# Mutating a minibinder against a Listeria CPCC protein

The target is a cysteine-rich CPCC domain-containing protein from Listeria booriae, or possibly one domain of it: MEREKALSQISKFQVEKLSPEERESLILDWWGIDEDDIEYMRLPIELREEVKSCDSPRSNVMNVKYNPLLVEAVKHQYIGVKNSYLANYLSSLLGRKIDVIGDEDVLLECFCCHYLTIKERGNYEICAVCGWEDDGSNNKEIYSNANHMTLSEGQFNFQKKHHSMKTMDLETSLKIREKYFWLNSMQ

The starting binder has 67 residues: MEELEERLAQPDPTPEQRQENRDLAAELGISPELVRHIARMAERFGRKGKQKRAEKFARVYLRAAAR

Modelled complex:
């Protein structure tokens, strides 16, 4: 199965599981897209017109007319995710072995955990694996205002798996690591 | 609020401007997490030349937080 088809199927399943709060957050995050965004051009015409002409959704966020936007938003979250992860997830969902083929995305290293999770350097992206906010610095001794610690302290906390990871349990953290390439695994 | 909307939509803020934005948001009762989210997305959009999207993003989120 081609990567794009796999992403579409996974994203449709994920959209069905979103809570109302999760739907609202994604809809608001993406409500500003326009003709310069390929995701906008993939939307049904009526939804495109609503996004362009309204400052906010006109209907309840649970309305299925927003599902095409949510599918695009969820597909974007899989940027940098390994084909092997997608294959395992699809195989579990469909109850049969599915292989996923095609080009994977090449992402930048998070300087805190060394997973390849960063789309653009220095944009304050939050690393999906360790939660480090990427301010562009690779200097271990410089205090990061965004993270309220030095990079060295962040690296130490990640390696020790301390209670500072309250928002994500250990099992969830290990499953997230399976999604992404590790820098040294690309020897 | 309108001032915060305009400030958070600006591309490439200096560290001093980021701190000023956080201070203004605190005066208005806006959570630090929301301010960081808006600022990150607005800067990304601005770097891609999508200033209109940055402005709409900041407005939409701040108006939702004020409800």
């Amino acid at each position: 199965m081609e990567r794009e088809k796999a992403l579409s199927q996974i994203s449709k399943f994920q959209v069905e599981k979103l809570s109302p709060e999760e739907r609202e957050s994604l809809i608001l995050d993406w409500w500003g897209i326009d003709e310069d965004d390929i995701e906008y051009m993939r939307l049904p015409i009526e939804l495109r017109e609503e996004v362009k002409s309204c400052d906010s959704p006109r209907s309840n966020v649970m309305n299925v007319k927003y599902n095409p936007l949510l599918v695009e938003a969820v597909k974007h979250q899989y940027i940098g995710v390994k084909n092997s992860y997608l294959a395992n997830y699809l195989s579990s969902l469909l109850g049969r072995k599915i292989d996923v083929i095609g080009d994977e995305d090449v992402l930048l290293e998070c300087f805190c955990c060394h997973y390849l999770t960063i789309k653009e350097r220095g944009n304050y992206e939050i690393c999906a694996v360790c939660g480090w906010e990427d301010d562009g610095s690779n200097n271990k001794e410089i205090y990061s205002n965004a993270n309220h610690m030095t990079l060295s302290e962040g690296q130490f906390n990640f390696q020790k798996k301390h209670h500072s990871m309250k928002t994500m349990d250990l099992e969830t953290s290990l499953k997230i690591r399976e999604k992404y390439f590790w820098l040294n695994s690309m020897q | 609020m309108e001032e915060l909307e305009e400030r958070l939509a600006q591309p490439d803020p200096t560290p001093e401007q980021r701190q000023e934005n956080r201070d203004l948001a605190a005066e208005l009762g806006i959570s630090p997490e929301l301010v960081r989210h808006i600022a990150r997305m607005a800067e990304r959009f601005g770097r891609k030349g999508k200033q209109k999207r940055a402005e709409k993003f900041a407005r939409v989120y701040l108006r939702a937080a004020a409800r």

The site is largely acidic. Binder helix 3 reaches target D29, E120, N123, I126 and E133. Helix 4 lies across target L28, D29, W31 and G32, and basic side chains in and beside it pair with target E24, D37 and D55.

All structures and outcomes here are computed predictions, untested by experiment. Each round mutates the reference, meaning the best binder so far, beginning with the starting design.

## Round 1: R36E, K56E, R67A

Do R36E, K56E and R67A make this binder stickier to the target?

Result: No, it is predicted to be less sticky. In the reference, binder R36 and R67 pair with target E133 and E24, while K56 hydrogen-bonds to the backbone of target W31 and V51. The variant has no reliable pose, but its new glutamates may be repelled by the acidic site.

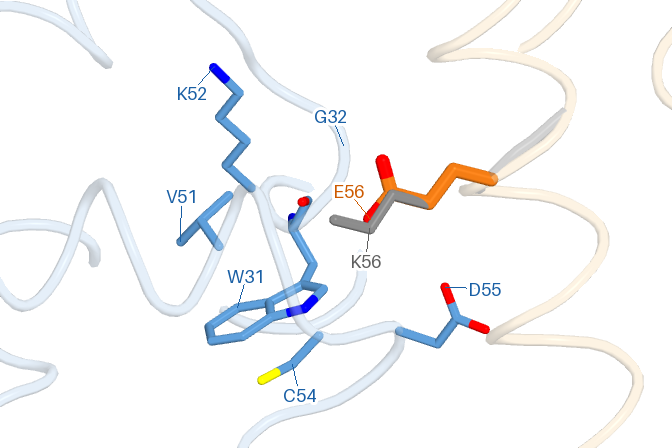
K56E overlaid on the reference pose, with the old side chain gray, the new one orange and target residues, including W31, V51 and D55, blue. These views use one predicted model apiece and draw its polar contacts as dashes; the discussion ignores those that don't recur across predictions.

## Round 2: R44K, R47M, R67G

What is the binding consequence of R44K, R47M and R67G?

Result: Reduced binding is predicted. Binder R44 rests against target N123, and R47 hydrogen-bonds to it. The new contacts are uncertain, but methionine cannot donate that bond, and glycine cannot keep the salt bridge to target E24.

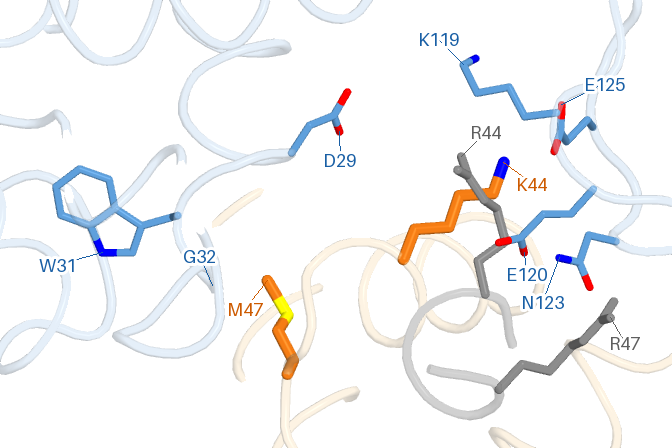
R44K and R47M on the reference pose, with target E120, N123 and E125.

## Round 3: H37R, R53L

After H37R and R53L, does the binder bind more or less avidly?

Result: Less avidly, the prediction suggests. Binder H37 hydrogen-bonds to target D29, while R53 lies against target G32 and I33 and pairs with D37. The variant cannot be placed with confidence, though leucine's lack of charge may contribute.

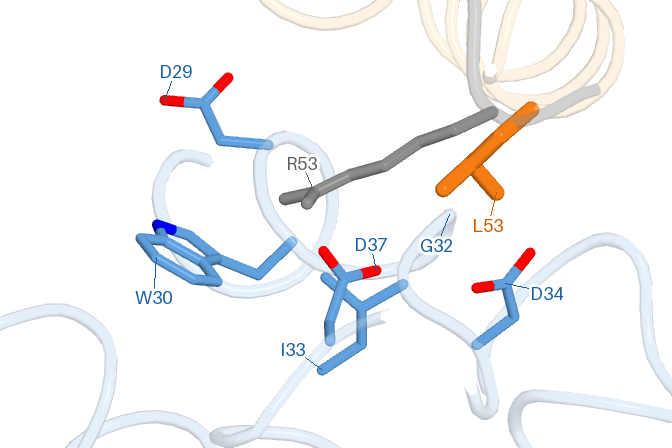
R53L on the reference pose, with target G32, I33 and D37.

## Round 4: R40W, R44P

How do R40W and R44P affect recognition of the target?

Result: Predicted recognition suffers. Binder R40 touches target I126 and pairs with E133, and R44 meets target N123. No dependable pose emerges. Proline could disrupt helix 3, so the loss says little about tryptophan itself.

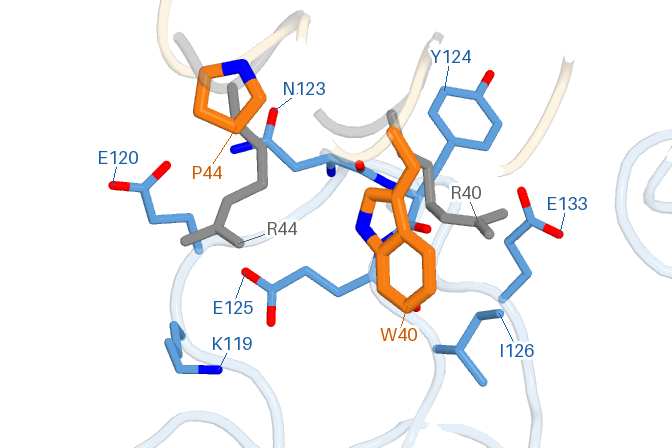
R40W and R44P on the reference pose, with target N123, I126 and E133.

## Round 5: R18K, R53V, K56L

Is the binder stickier with R18K, R53V and K56L?

Result: No, it is modelled as less sticky. Binder R18 has no lasting target contact, making the other mutations likelier causes. Although the pose is unresolved, valine cannot pair with target D37, and a leucine side chain cannot hydrogen-bond to the target backbone.

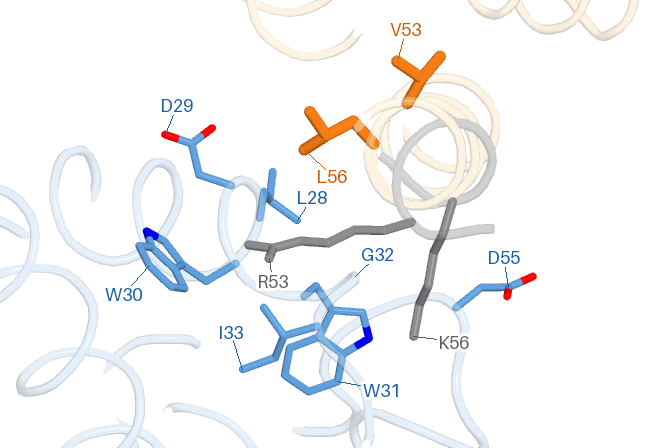
K56L and R53V on the reference pose, with target W31, G32 and I33.

## Round 6: E43V, R53L

What do E43V and R53L mean for binding?

Result: Computed binding is reduced. Binder E43 only grazes target Y124, whereas R53 forms a salt bridge with target D37. Losing that bridge is a plausible cause, without a trustworthy pose to confirm it.

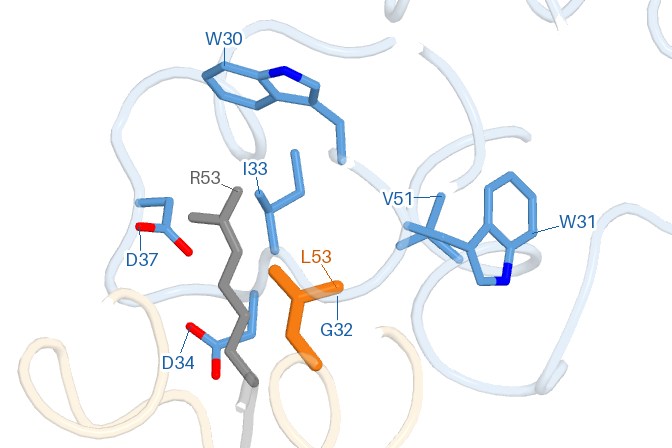
R53L on the reference pose, with target G32, D34 and D37.

## Round 7: R40L, R44N, V60R

With R40L, R44N and V60R, is binding more or less avid?

Result: Less avid, by prediction. Binder R40 and R44 contact target I126, E133 and N123, while V60 nestles against target L28 and W31. A long, charged arginine may suit that nonpolar patch poorly, but the variant's placement is uncertain and the effects cannot be separated.

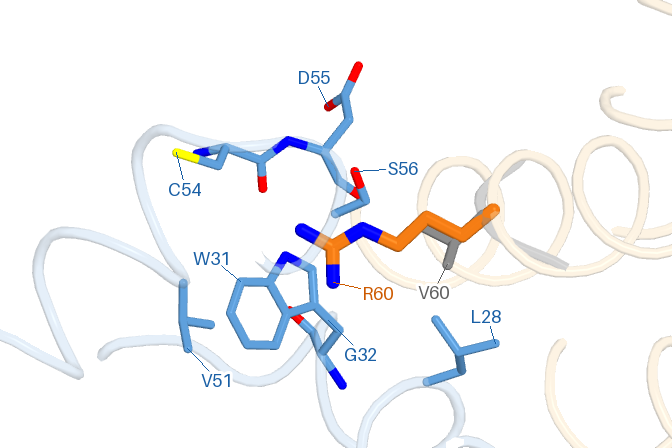
V60R on the reference pose, with target L28, W31 and D55.

## Round 8: E43I, R53L

What happens to recognition with E43I and R53L?

Result: Recognition is expected to suffer. As in round 6, a branched nonpolar residue at binder position 43 accompanies the removal of a partner for target D37, and no clear pose results. The shared R53L is suspect, although it has not been tested alone.

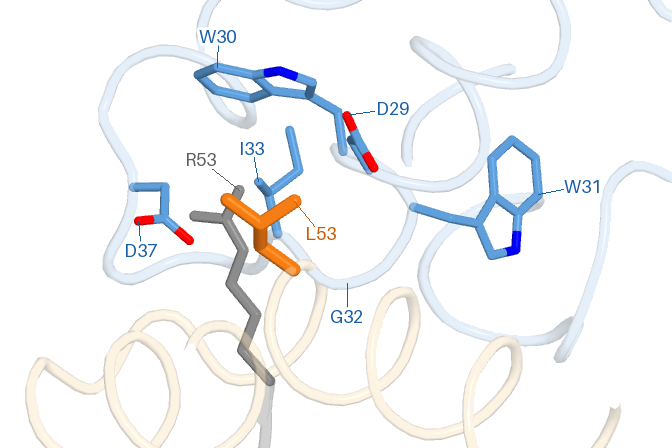
R53L on the reference pose, with target W31, I33 and D37.

## Round 9: K50H, V60Y

Do K50H and V60Y make the binder stickier?

Result: No, it is computed to be less sticky. Binder K50 reaches from a loop to pair with target D37, a job the shorter, mostly neutral histidine probably does poorly. Tyrosine may also crowd target L28 and W31, where valine fits. The structure is too uncertain to decide.

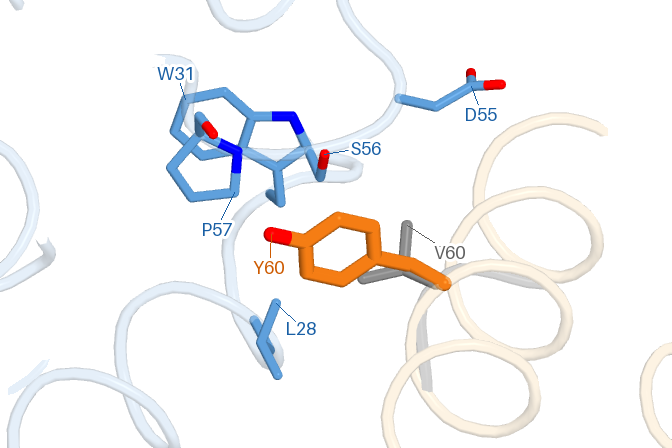
V60Y on the reference pose, with target L28, W31 and D55.

## Round 10: H37W, R44Q, R47F

How can the effect of H37W, R44Q and R47F be summarised?

Result: Reduced binding is expected. These helix 3 positions supply hydrogen bonds to target D29 and N123, plus packing against N123. Phenylalanine cannot keep its predecessor's bond, and tryptophan may be too bulky, but there is no firm pose to check.

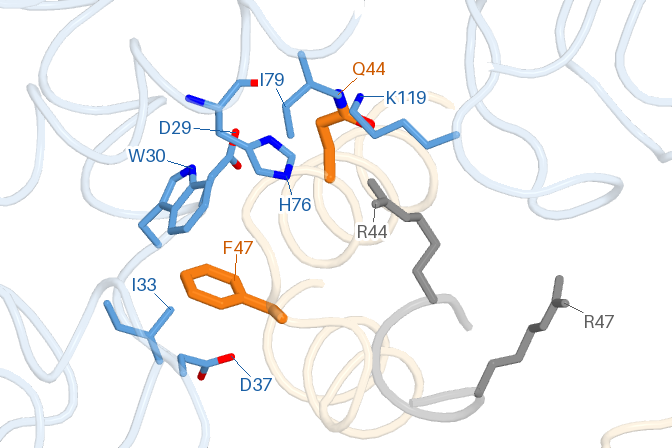
R44Q and R47F on the reference pose, with target D29, W30, I33 and D37.

## Round 11: R18K, K56E

After R18K and K56E, does the binder hold the target more or less avidly?

Result: Less avidly, in the model. R18K is a conservative mutation at a position without steady contact. The variant's pose is unclear, but K56E seems the likelier cause, since glutamate cannot donate hydrogen bonds to the backbone carbonyls of target W31 and V51. The starting design remains the reference.

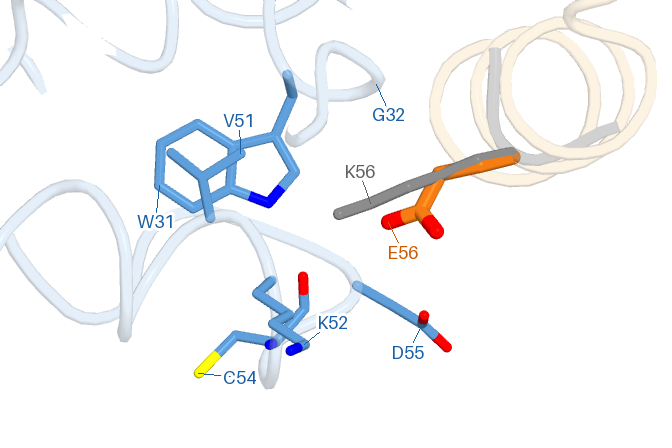
K56E on the reference pose, with target W31, G32 and V51.

## Round 12: R36Q, R40A, Y61W

How well does the binder recognise the target after R36Q, R40A and Y61W?

Result: Predicted recognition improves greatly, and this variant becomes the reference. Like the tyrosine it replaces, binder W61 touches target L28 and hydrogen-bonds to D29. It lies against target S25 instead of bonding to its backbone. A broad ring with an NH donor plausibly suits this partly nonpolar, partly acidic spot.

Binder Q36 and A40 make no lasting contact, and R47 takes over the pairing with target E133. Binder R44 gains target I126, while K48 trades its salt bridge with target E120 for contact with N123. The gain could come from the tryptophan, this rearrangement or both.

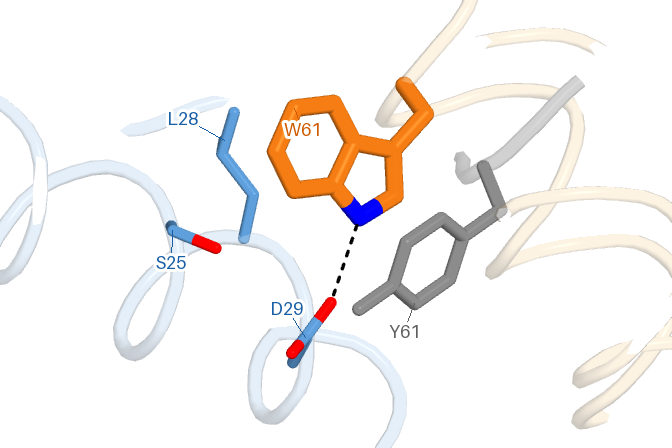
Y61W with target S25, L28 and D29.

## Round 13: K56P, R59I

Do K56P and R59I give a stickier binder?

Result: No, it is predicted to be far less sticky. Binder K56 bonds to the target backbone, and R59 pairs with target D55. Neither replacement can do the same, and proline may distort helix 4. No credible pose is found.

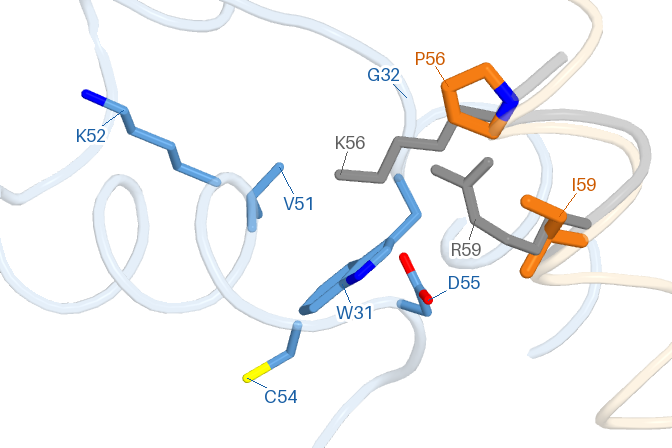
K56P and R59I on the reference pose, with target W31, V51 and D55.

## Round 14: R53V, F57G, A64G

What is the consequence for binding of R53V, F57G and A64G?

Result: Modelled binding is sharply reduced. Binder R53 pairs with target D37, F57 leans on target D29, and A64 brushes target L28. The new arrangement is uncertain, but the mutations remove charge and packing surface, and the glycines may loosen helix 4.

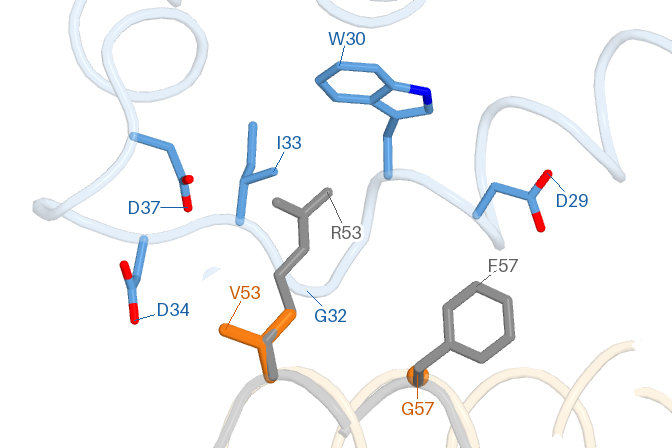
R53V and F57G on the reference pose, with target D29, G32 and D37.

## Round 15: A26R, H37R, W61R

Do A26R, H37R and W61R leave the binder more or less avid?

Result: Far less avid, according to the prediction. Binder R26 reaches target H148 with a hydrogen bond that alanine lacked. Binder R37 and R61 each replace a hydrogen bond to target D29 with a salt bridge and also bond to S25, and R61 still touches target L28.

These contacts do not explain the loss. The pose shifts, however, and binder K48 leaves target N123, so accommodating the arginines may spoil the overall fit.

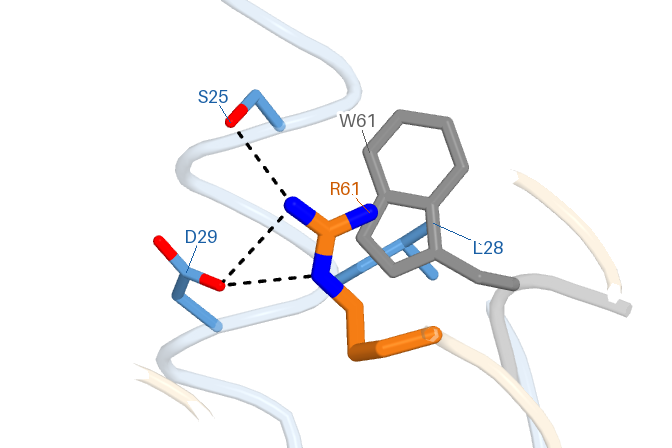
W61R with target S25, L28 and D29.

## Round 16: A40W, K48L

What effect do A40W and K48L have on recognition?

Result: Recognition is predicted to improve, and both mutations join the reference. Where alanine made no steady contact, binder W40 lies against target I126 and hydrogen-bonds to E133. Binder L48 rests on target E120, whereas lysine touched N123. Meanwhile, binder R44 moves from target I126 to bond with the N123 backbone, and R47 gives up its salt bridge to target E133.

Added packing may outweigh that lost bridge, though neither mutation is isolated. Tryptophan's acceptance here points toward proline as the trouble in round 4, albeit in a different background.

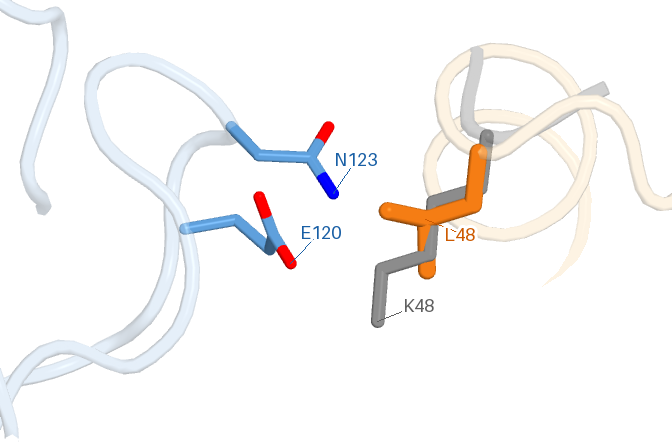
K48L with target E120 and N123, the old binder overlaid on the new pose.

## Round 17: R47F, R53L, R63Y

Will R47F, R53L and R63Y make the binder stickier?

Result: No, it is expected to be much less sticky. Binder R47 hydrogen-bonds to target N123 and touches Y124, while R53 and R63 pair with target D37 and D55. The variant finds no convincing placement, perhaps because uncharged replacements forfeit attraction to the acidic surface.

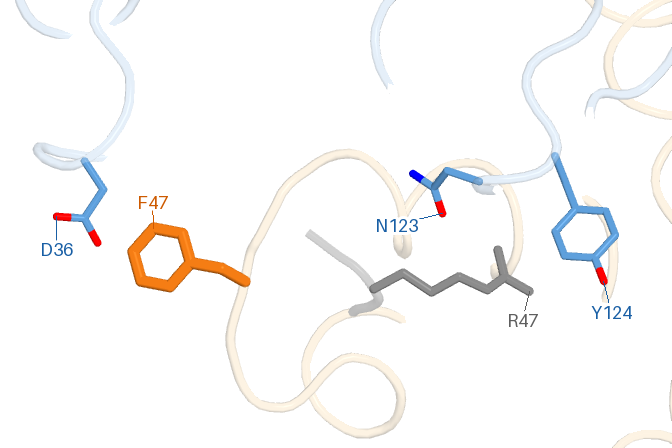
R47F on the reference pose, with target D36, N123 and Y124.

## Round 18: R44H, W61K

In brief, what do R44H and W61K do to binding?

Result: Predicted binding is greatly reduced. Binder H44 only skims target N123 and E125, losing arginine's backbone bond. Binder K61 forms a salt bridge with target D29 but lacks tryptophan's packing against S25, L28 and D29. Binder H37, L48 and V60 also lose their contacts with target D29, E120 and W31, respectively. As in round 15, a charge pair seems a poor substitute for the ring.

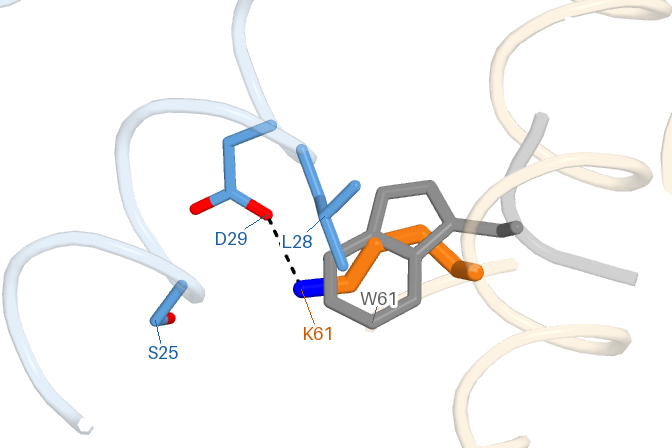
W61K with target S25, L28 and D29.

## What this target wants from a binder

The best design comes from round 16. It differs from the start by R36Q, R40W, K48L and Y61W and is predicted to bind far better, with a confidently modelled interface.

Its sequence is: MEELEERLAQPDPTPEQRQENRDLAAELGISPELVQHIAWMAERFGRLGKQKRAEKFARVWLRAAAR

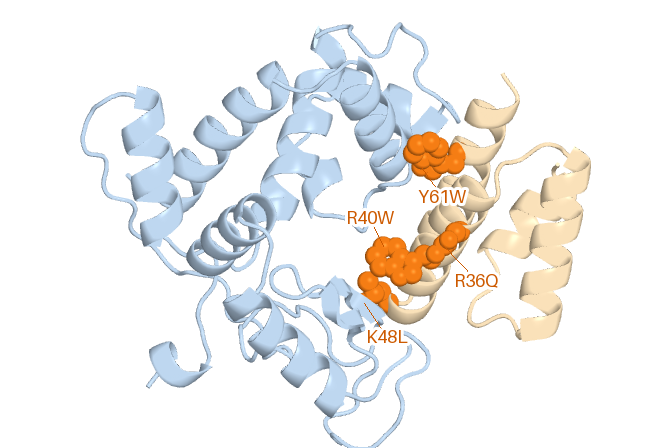
The whole final complex, with the target pale blue, the binder pale orange and side chains that differ from the start as orange spheres.

The predictions favor side chains that both pack and donate a hydrogen bond where the target places a nonpolar residue beside an acid. Binder W61 does this at target L28 and D29, and binder W40 at target I126 and E133. Binder L48, F57 and the compact V60 add nonpolar packing.

Around these, the favored designs keep basic residues: binder K50 and R53 for target D37, R59 and R63 for target D55, and R67 for target E24. They also keep hydrogen-bond donors: binder K56 for the backbone of target W31 and V51, H37 for target D29, and R44 and R47 for target N123. Positive charge appears dispensable at binder positions 36, 40 and 48.

The predictions disfavor binders with a nonpolar residue at 53, a replacement for K56, a large side chain at 60, a basic residue at 61, or proline or glycine introduced into the contact helices. Because every round combines mutations, these preferences are inferences. Even on this acidic site, the predictions favor keeping aromatic packing over trading it for another salt bridge.